Substitutions in a minibinder against NifW

The target was the bacterial nitrogenase-stabilizing/protective protein NifW.

Target sequence: MVAEKTFTEFTKLTDAEDFLKFFNIDYDATFVNVNRLHILKQFSLLIQEVDKVFPDVSETEKLEKYQLALTEAYELFKTSSPLETKLFKVFQEPPKNIVLLDDLVKEAGV

Starting binder sequence: SPEEEAERARFERLMERLGAIADRMIAEGKDDAEVLRFVRAGVRQLKNPENRIELKRMLIIRVFEVRAAQ

This is the structural model for those sequences.
Amino acid sequence: MVAEKTFTEFTKLTDAEDFLKFFNIDYDATFVNVNRLHILKQFSLLIQEVDKVFPDVSETEKLEKYQLALTEAYELFKTSSPLETKLFKVFQEPPKNIVLLDDLVKEAGV
Amino acid sequence: SPEEEAERARFERLMERLGAIADRMIAEGKDDAEVLRFVRAGVRQLKNPENRIELKRMLIIRVFEVRAAQ
């Protein structure tokens, strides 16, 4: 379903909530209201870089990169937690098991 | 100030270390979402919000650039 969304639909979006809903990113409405301008600024800067380094990728692949960019722009202004600190320590060593990484992400509530 | 110098030194050390780990994860075939989750966790070690934003943006850009070069 997400893979069938079009770049033309994306270009018509204006509000932070519209982008988050387009990419099926769960969000806290109050958090977005507080951080709206910061989130959109970071998103804009990140997609400019995506366009620069991936100029010839398909629209579908470009939207996948945009989704990653928006996810990170949204998450940037959240506070840290003890679980995130634990995940960081695990990653400082070479990962030995993809399944373990997925489990840690699931525990962080991402 | 001494606190600003210490925070900047931590910033530079994290940029080098997180960047190197991210590059290795990419070379090992981890997808971008997995690498970016690692970056997100790592930058929270900085206490200054503006430094977290700057470092995270720089590392996200690095991930995209390294992936595009493959």
């Amino acid at each position: 379903m997400v893979a069938e969304k079009t770049f033309t639909e994306f270009t018509k979006l204006t509000d932070a909530e519209d982008f988050l809903k387009f990419f099926n990113i769960d969000y806290d409405a109050t958090f977005v209201n507080v951080n709206r301008l910061h989130i959109l600024k970071q998103f804009s800067l990140l997609i400019q870089e995506v366009d620069k380094v991936f100029p010839d990728v398909s629209e579908t692949e470009k939207l996948e990169k945009y989704q990653l960019a928006l996810t990170e722009a949204y998450e940037l202004f959240k506070t840290s937690s003890p679980l995130e600190t634990k995940l960081f320590k695990v990653f400082q060593e070479p990962p030995k098991n993809i399944v373990l990484l997925d489990d840690l992400v699931k525990e962080a509530g991402v | 100030s001494p606190e600003e110098e210490a925070e900047r030194a931590r910033f530079e050390r994290l940029m080098e270390r997180l960047g190197a780990i991210a590059d290795r994860m990419i070379a090992e075939g981890k997808d971008d979402a997995e690498v970016l989750r690692f970056v997100r966790a790592g930058v929270r070690q900085l206490k200054n919000p503006e430094n977290r934003i700057e470092l995270k943006r720089m590392l996200i850009i690095r991930v995209f650039e390294v992936r595009a070069a493959q």

All structures here were predicted, and all binding outcomes were computed from them rather than measured.

The first variant made K47P in a binder loop, where Lys47 had no regular contact with the target. The predicted effect on binding was neutral, so the starting sequence remained the working design, the best so far and the base for the next variant. Proline found no partner either. The binder shifted and lost contacts with target Phe88 and Gln92, at no apparent cost.

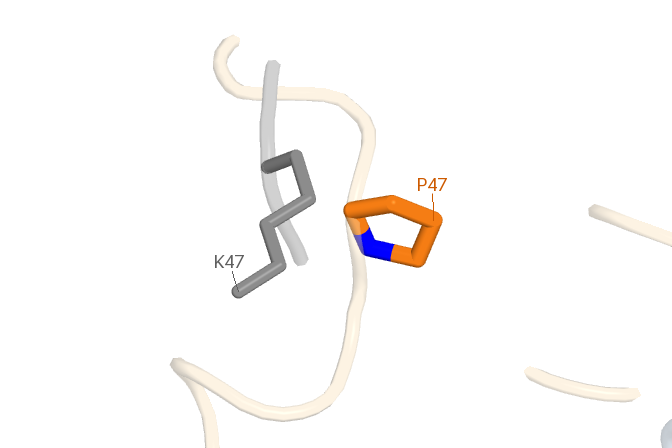
K47P, with the old side chain gray and the new one orange; target residues, otherwise blue, are too distant to appear. Here and below, any dashes link polar atoms that lie close in one sampled model; the discussion ignores those that don't recur across predictions.

In binder helix 3, I61L replaced an isoleucine that rested against target Glu49. This substitution tended to worsen predicted binding and was dropped. Leucine touched the same residue, so the contacts did not explain the loss, though its different branching may have fitted less well.

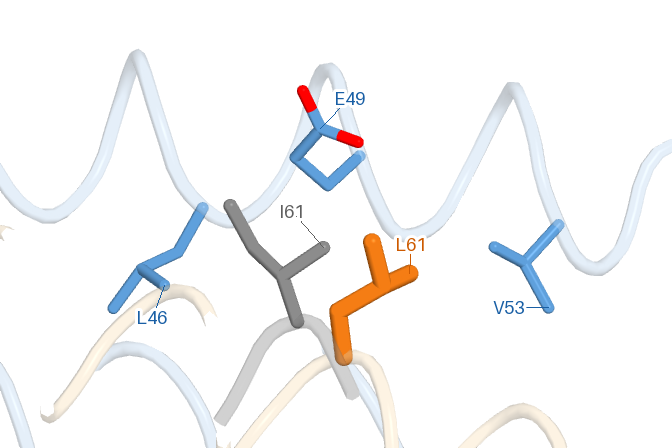
I61L with target Leu46, Glu49 and Val53.

L18I and A68L came together. Binder Leu18 in helix 1 had touched target Phe88, and binder Ala68 in helix 3 had touched target Phe54. Modelled with the target, the variant seemed a far weaker binder and was discarded. It could not be placed reliably. A beta-branched isoleucine or a bulkier leucine might have disturbed the fit against these rings, but neither was tested alone.

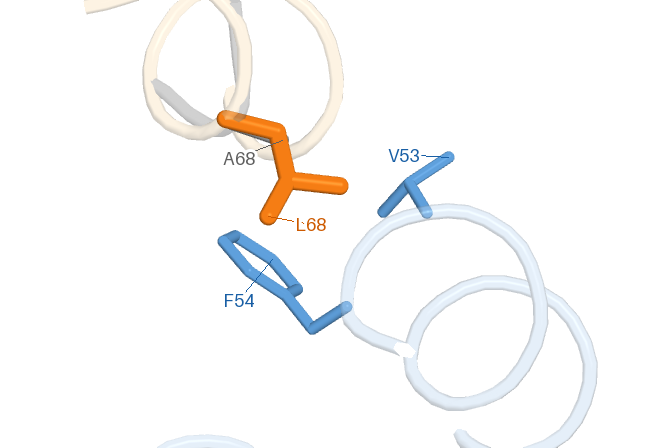
A68L laid onto the earlier design's pose, with target Val53 and Phe54.

K30Y changed a binder loop lysine with no steady partner, while I53E changed a helix 3 isoleucine lying against target Leu76 and Phe77. Set against the working design, the variant was far inferior in predicted binding and was rejected. No dependable pose emerged. Putting a charge against two hydrophobic side chains was a plausible cause, although the tyrosine could have contributed.

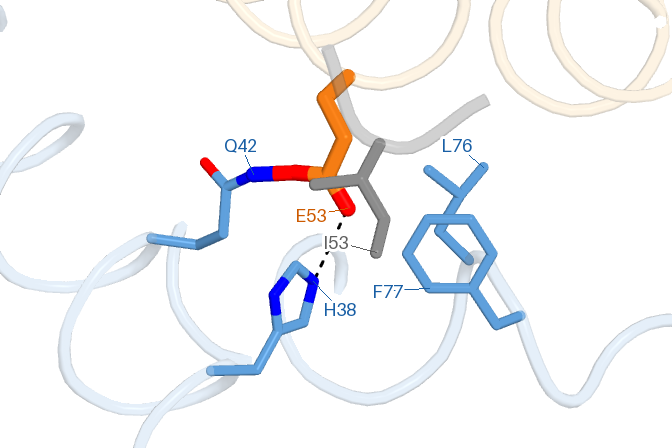
I53E with target His38, Gln42, Leu76 and Phe77.

L36P and R44N both fell in binder helix 2. Leu36 had touched target Leu68 and Glu72. Arg44 had hydrogen-bonded to the target backbone at Glu75, Lys78 and Thr79, touched Ser80 and formed a salt bridge with Glu84. The computed effect on binding was strongly negative, and neither was kept. The pose became uncertain. Proline could have broken the helix, and asparagine was probably too short to maintain the arginine's network.

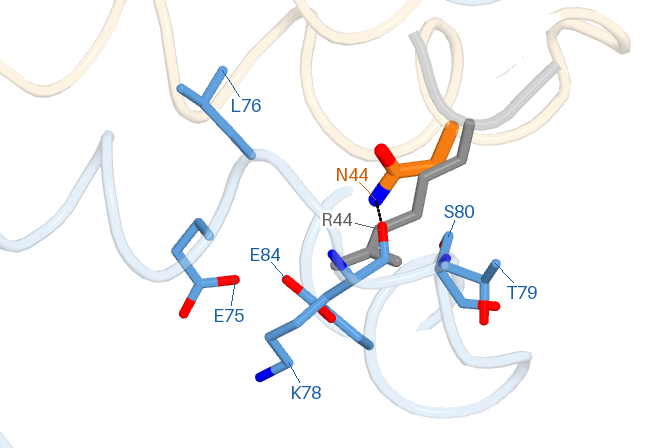
R44N with target Glu75, Lys78, Thr79, Ser80 and Glu84.

F64L altered the binder's helix 3 phenylalanine, which sat against target Val50 and Phe54. This single substitution greatly worsened predicted binding and was set aside. The model no longer settled on a pose. Since leucine is also hydrophobic, the patch probably needed the size or flat face of the ring.

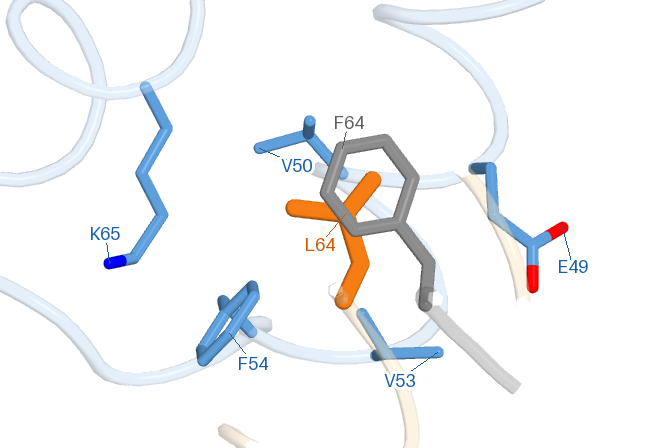
F64L with target Val50, Val53 and Phe54.

E28F replaced a binder helix 1 glutamate without a steady contact, and A33I replaced a helix 2 alanine that grazed target Leu68. In the modelled complex the variant appeared a weaker binder, and it was not retained. Its placement was unreliable, leaving no contacts to show whether either larger side chain was responsible.

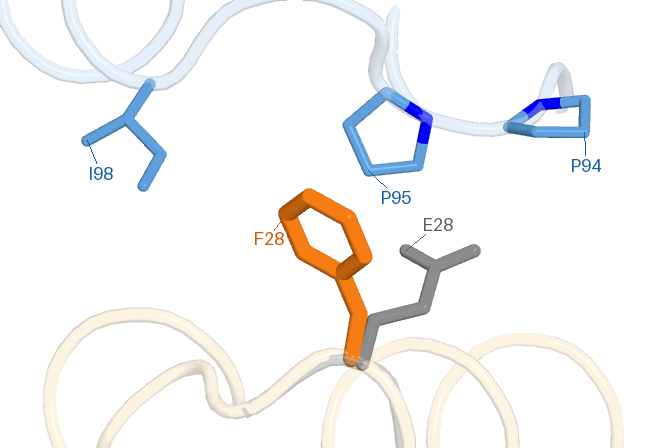
E28F laid onto the earlier design's pose, with target Pro94, Pro95 and Ile98.

K30A shortened the binder's loop residue Lys30, which had no lasting target contact. Compared with the working design, its predicted binding was inferior, so lysine stayed. Alanine made no contact either. The interface offered no explanation, though an effect on loop shape or overall charge was possible.

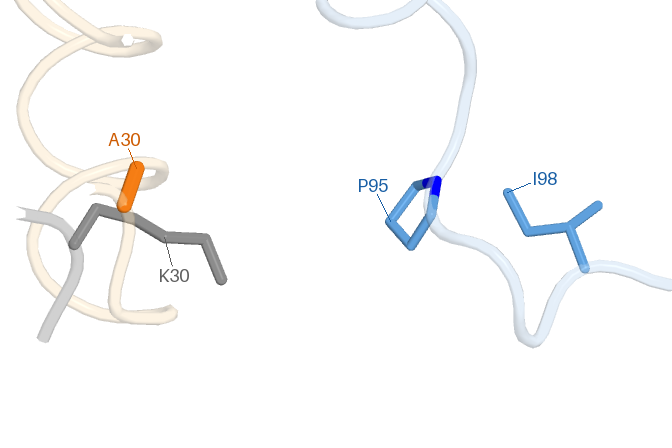
K30A with target Pro95 and Ile98.

L36Y and R37L changed neighbours in binder helix 2, where Leu36 met target Leu68 and Glu72, and Arg37 only brushed that glutamate. The effect on predicted binding was negative, and both were dropped. Tyr36 retained only target Glu72, while Leu37 reached target Glu84 and Leu87. Binder Arg44 lost its hydrogen bond to the target's Glu75 backbone, so the new packing may not have repaid what was disturbed.

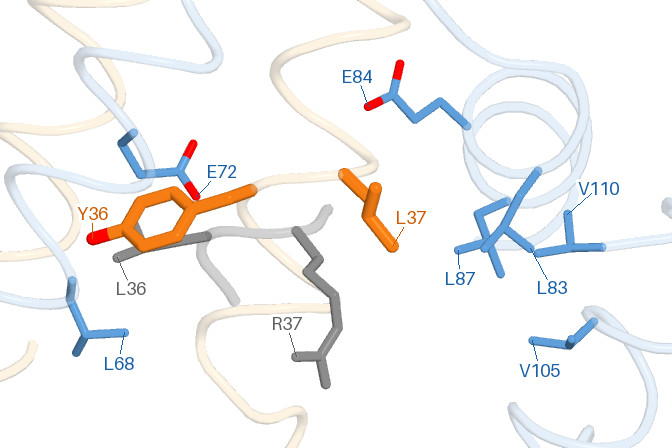
R37L and L36Y with target Leu68, Glu72, Glu84 and Leu87.

R17N and I21L lay in binder helix 1, where Ile21 rested on target Gln92 and Arg17 just reached it. The pair tended to weaken modelled binding and was left behind. The binder shifted, with Asn17 lacking a steady partner and Leu21 grazing target Leu101. Binder Leu18 and Phe38 both lost target Phe88, and Phe38 also lost target Phe91. Giving up that aromatic packing probably mattered.

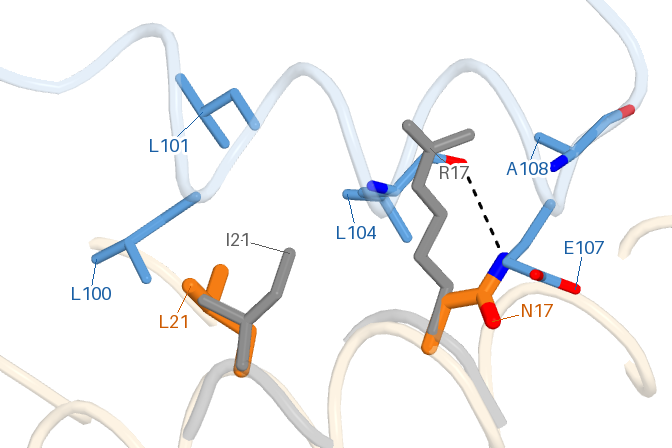
R17N and I21L, with the old binder laid onto the new pose, near target Leu101, Leu104 and Ala108.

Q45S and F64A shrank two binder residues: Gln45 in helix 2, which touched target Phe88, and Phe64, which touched target Val50 and Phe54. The modelled variant seemed a much weaker binder and was rejected. It had no trustworthy pose. Given the F64L result, losing the ring was probably enough, and the serine's role remained unknown.

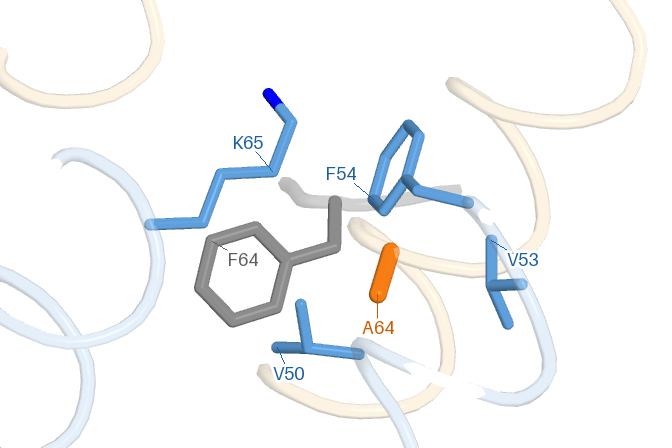
F64A with target Val50, Val53, Phe54 and Lys65.

A33L enlarged the binder's helix 2 alanine that lightly touched target Leu68. Against the working design, predicted binding proved inferior, and alanine stayed. Leucine gained no steady contact, so the cause was unclear. Together with the variant containing A33I, this hinted that extra bulk was unhelpful here.

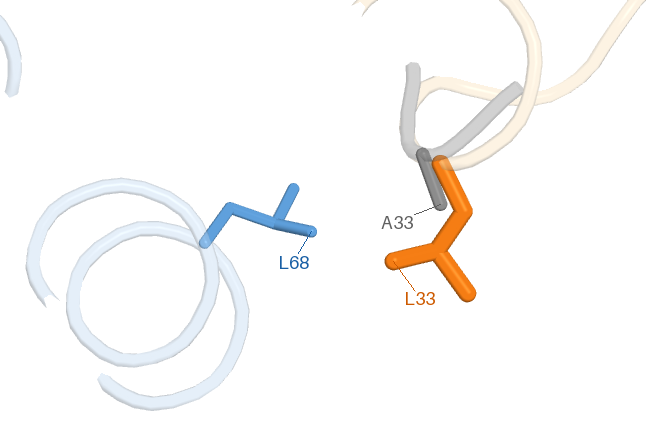
A33L with target Leu68.

R57E reversed the charge of a binder helix 3 residue that lay against target Leu45 and Leu46. The predicted effect on binding was positive, and this variant became the working design. Glu57 touched target Gln42 instead. A carboxylate can accept hydrogen bonds from a glutamine amide, so it may have suited this polar edge better than the long arginine suited the leucines.

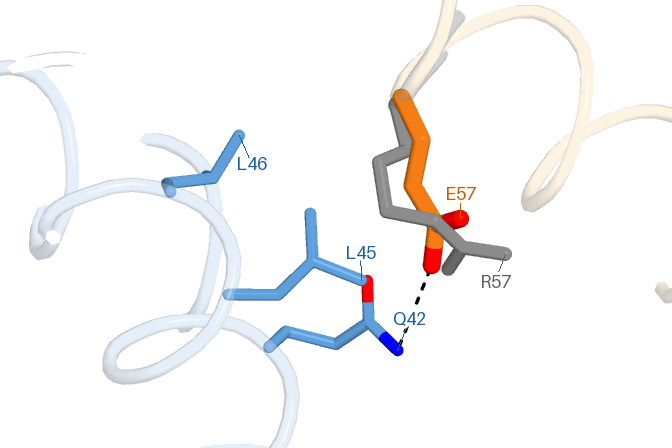
R57E with target Gln42, Leu45 and Leu46.

K47P returned alongside E65R. The binder's loop lysine still had no partner, while its helix 3 Glu65 sat near the like charge of target Glu49. The pair tended to improve predicted binding, and both entered the working design. Pro47 made no steady contact, but Arg65 formed a salt bridge with target Glu49 despite lying near target Lys52. Binder Arg44 also gained packing against target Thr79. Turning repulsion into attraction was the likelier cause, since K47P alone had been neutral in the starting sequence.

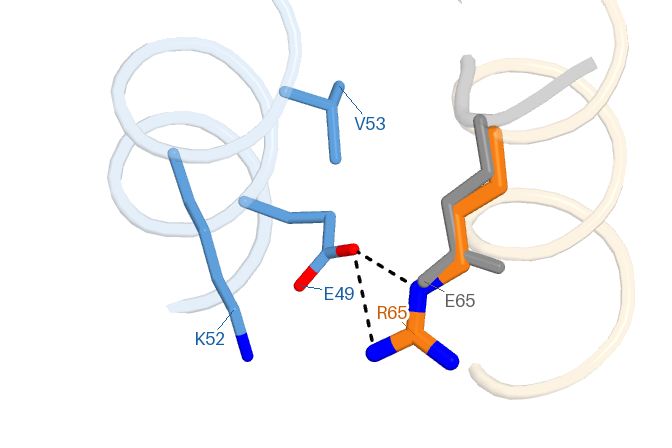
E65R with target Glu49, Lys52 and Val53.

K56Y and R67E both changed binder helix 3. Lys56 had touched target Leu76 and held target Glu72 through a salt bridge and a backbone hydrogen bond, while Arg67 leaned on target Phe54. Modelled in complex, the variant seemed a stronger binder, and both were carried forward. Tyr56 lay against target Leu46, Glu72 and Leu76 and hydrogen-bonded to the glutamate. Glu67 kept target Phe54 and formed a salt bridge with target Lys65.

The pose also shifted. Binder Arg10 reached target Gln92, and binder Arg13 bonded to the target backbone at Gln92 and Glu93. Binder Met25, Asp32 and Arg40 lost their respective links to target Phe91, Lys65 and Glu84. Tyrosine's ring and hydroxyl plausibly suited a mixed hydrophobic and polar surface, but its contribution could not be separated from that of Glu67.

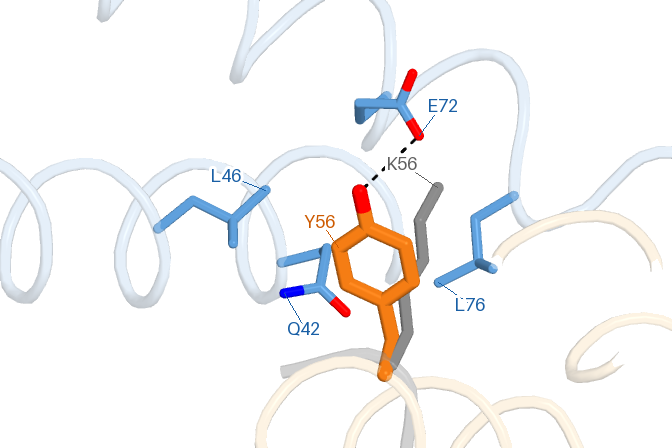
K56Y, with the old binder laid onto the new pose, near target Gln42, Leu46, Glu72 and Leu76.

D32P replaced a binder helix 2 aspartate that by then had no steady target contact. Set against the working design, its predicted binding was far inferior, and it was discarded. Pro32 grazed target Leu68, while binder Arg13 lost its contacts with target Glu93 and Pro94. Proline may have altered the start of the helix and so affected a distant part of the interface.

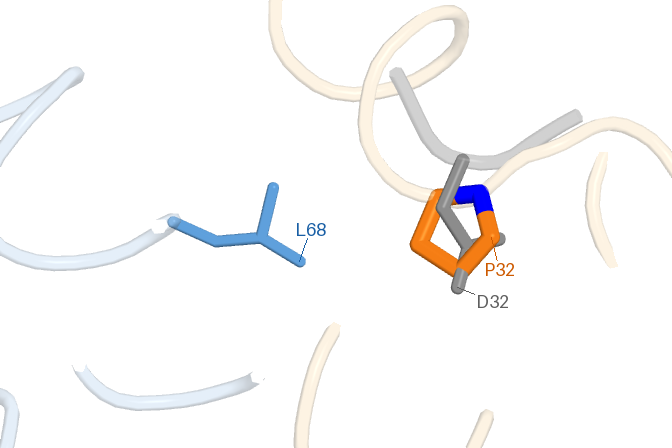
D32P with target Leu68.

L36Y was paired with F38D in binder helix 2. Leu36 had touched target Leu68 and Glu72, and Phe38 had nestled against target Phe88, Phe91 and Ala108. The computed effect on binding was strongly negative, so neither was adopted. No reliable pose was found. Aspartate in that hydrophobic cluster was probably costly, though L36Y had also appeared in a poorer variant and might have shared the blame.

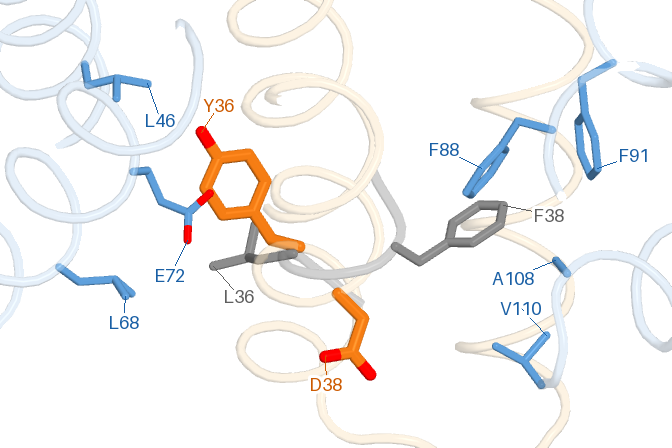
F38D and L36Y laid onto the earlier design's pose, with target Leu68, Glu72, Phe88, Phe91 and Ala108.

M15L exchanged a binder helix 1 methionine that had no regular target contact. This substitution tended to leave predicted binding alone, and the working design kept methionine. Leucine likewise had no partner. Binder Ile21 lost packing against target Leu101 and Leu104, and binder Arg24 against Leu101, suggesting some tolerance along this edge.

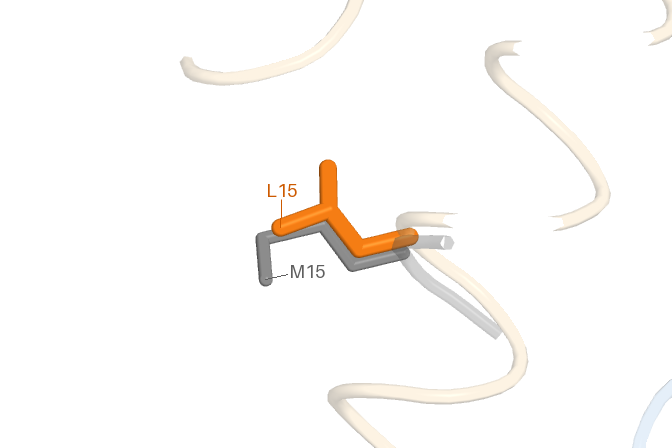
M15L, with no target residue close enough to be drawn.

D32P was combined with I53H. Binder Asp32 had no steady partner, whereas Ile53 in helix 3 sat among target His38, Lys41, Gln42 and Phe77. The modelled variant appeared a weaker binder and was not kept. In a shifted pose, His53 hydrogen-bonded to target Gln42 and touched target Leu76 and Phe77, while Pro32 brushed target Leu68. Helix 3 gained contacts, including a renewed salt bridge from binder Arg65 to target Glu49, but binder Arg13 lost its bonds to the target backbone. The decline was milder than with D32P alone, so histidine may have partly compensated, though it was never tried by itself.

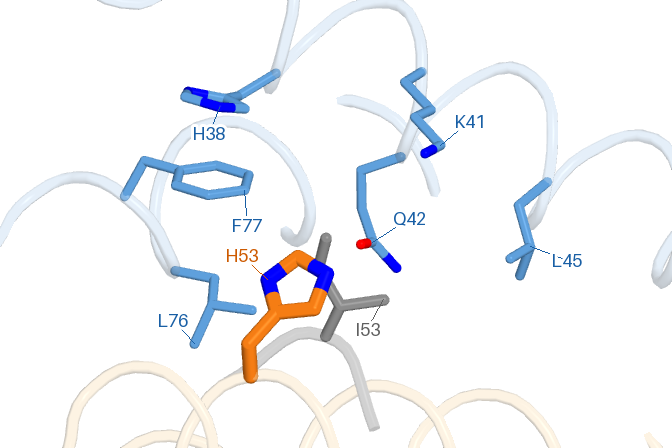
I53H with target His38, Lys41, Gln42, Leu76 and Phe77.

The best design overall carried K47P, K56Y, R57E, E65R and R67E. It was predicted to bind far better than the start, with a confidently modelled interface.

Final binder sequence: SPEEEAERARFERLMERLGAIADRMIAEGKDDAEVLRFVRAGVRQLPNPENRIELYEMLIIRVFRVEAAQ

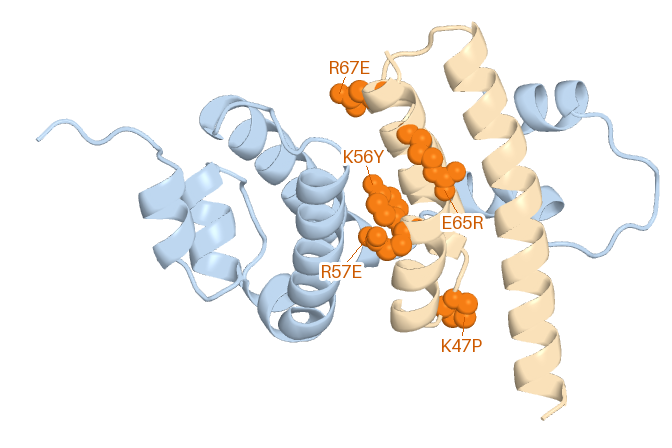
The final complex, with the target pale blue, the binder pale orange and side chains that differ from the start as orange spheres.

The predictions favored a binder that covered the target's hydrophobic patches with closely fitting side chains. The clearest need was an aromatic ring at binder position 64, against target Val50, Val53 and Phe54, and isoleucine was preferred to leucine at binder position 61. Binder Leu18 and Phe38 covered target Phe88 and Phe91, binder Leu36 met target Leu68, and binder Ile53 met target Phe77, although these four were changed only in paired substitutions.

Around those patches, the predictions favored matched polar groups: binder Arg44 at target Glu75 and Glu84, Tyr56 at target Glu72 and the adjoining leucines, Glu57 at target Gln42, and Glu67 at target Lys65. Binder Arg13 and Arg17 held the target backbone around Glu93. Arginine at binder position 65 removed a like charge near target Glu49, though its salt bridge did not persist in the final model. The models disfavored variants with proline at binder positions 32 or 36, acidic residues at 38 or 53, extra bulk at 33, 36 or 68, or a replacement for Lys30, even though that lysine made no steady target contact.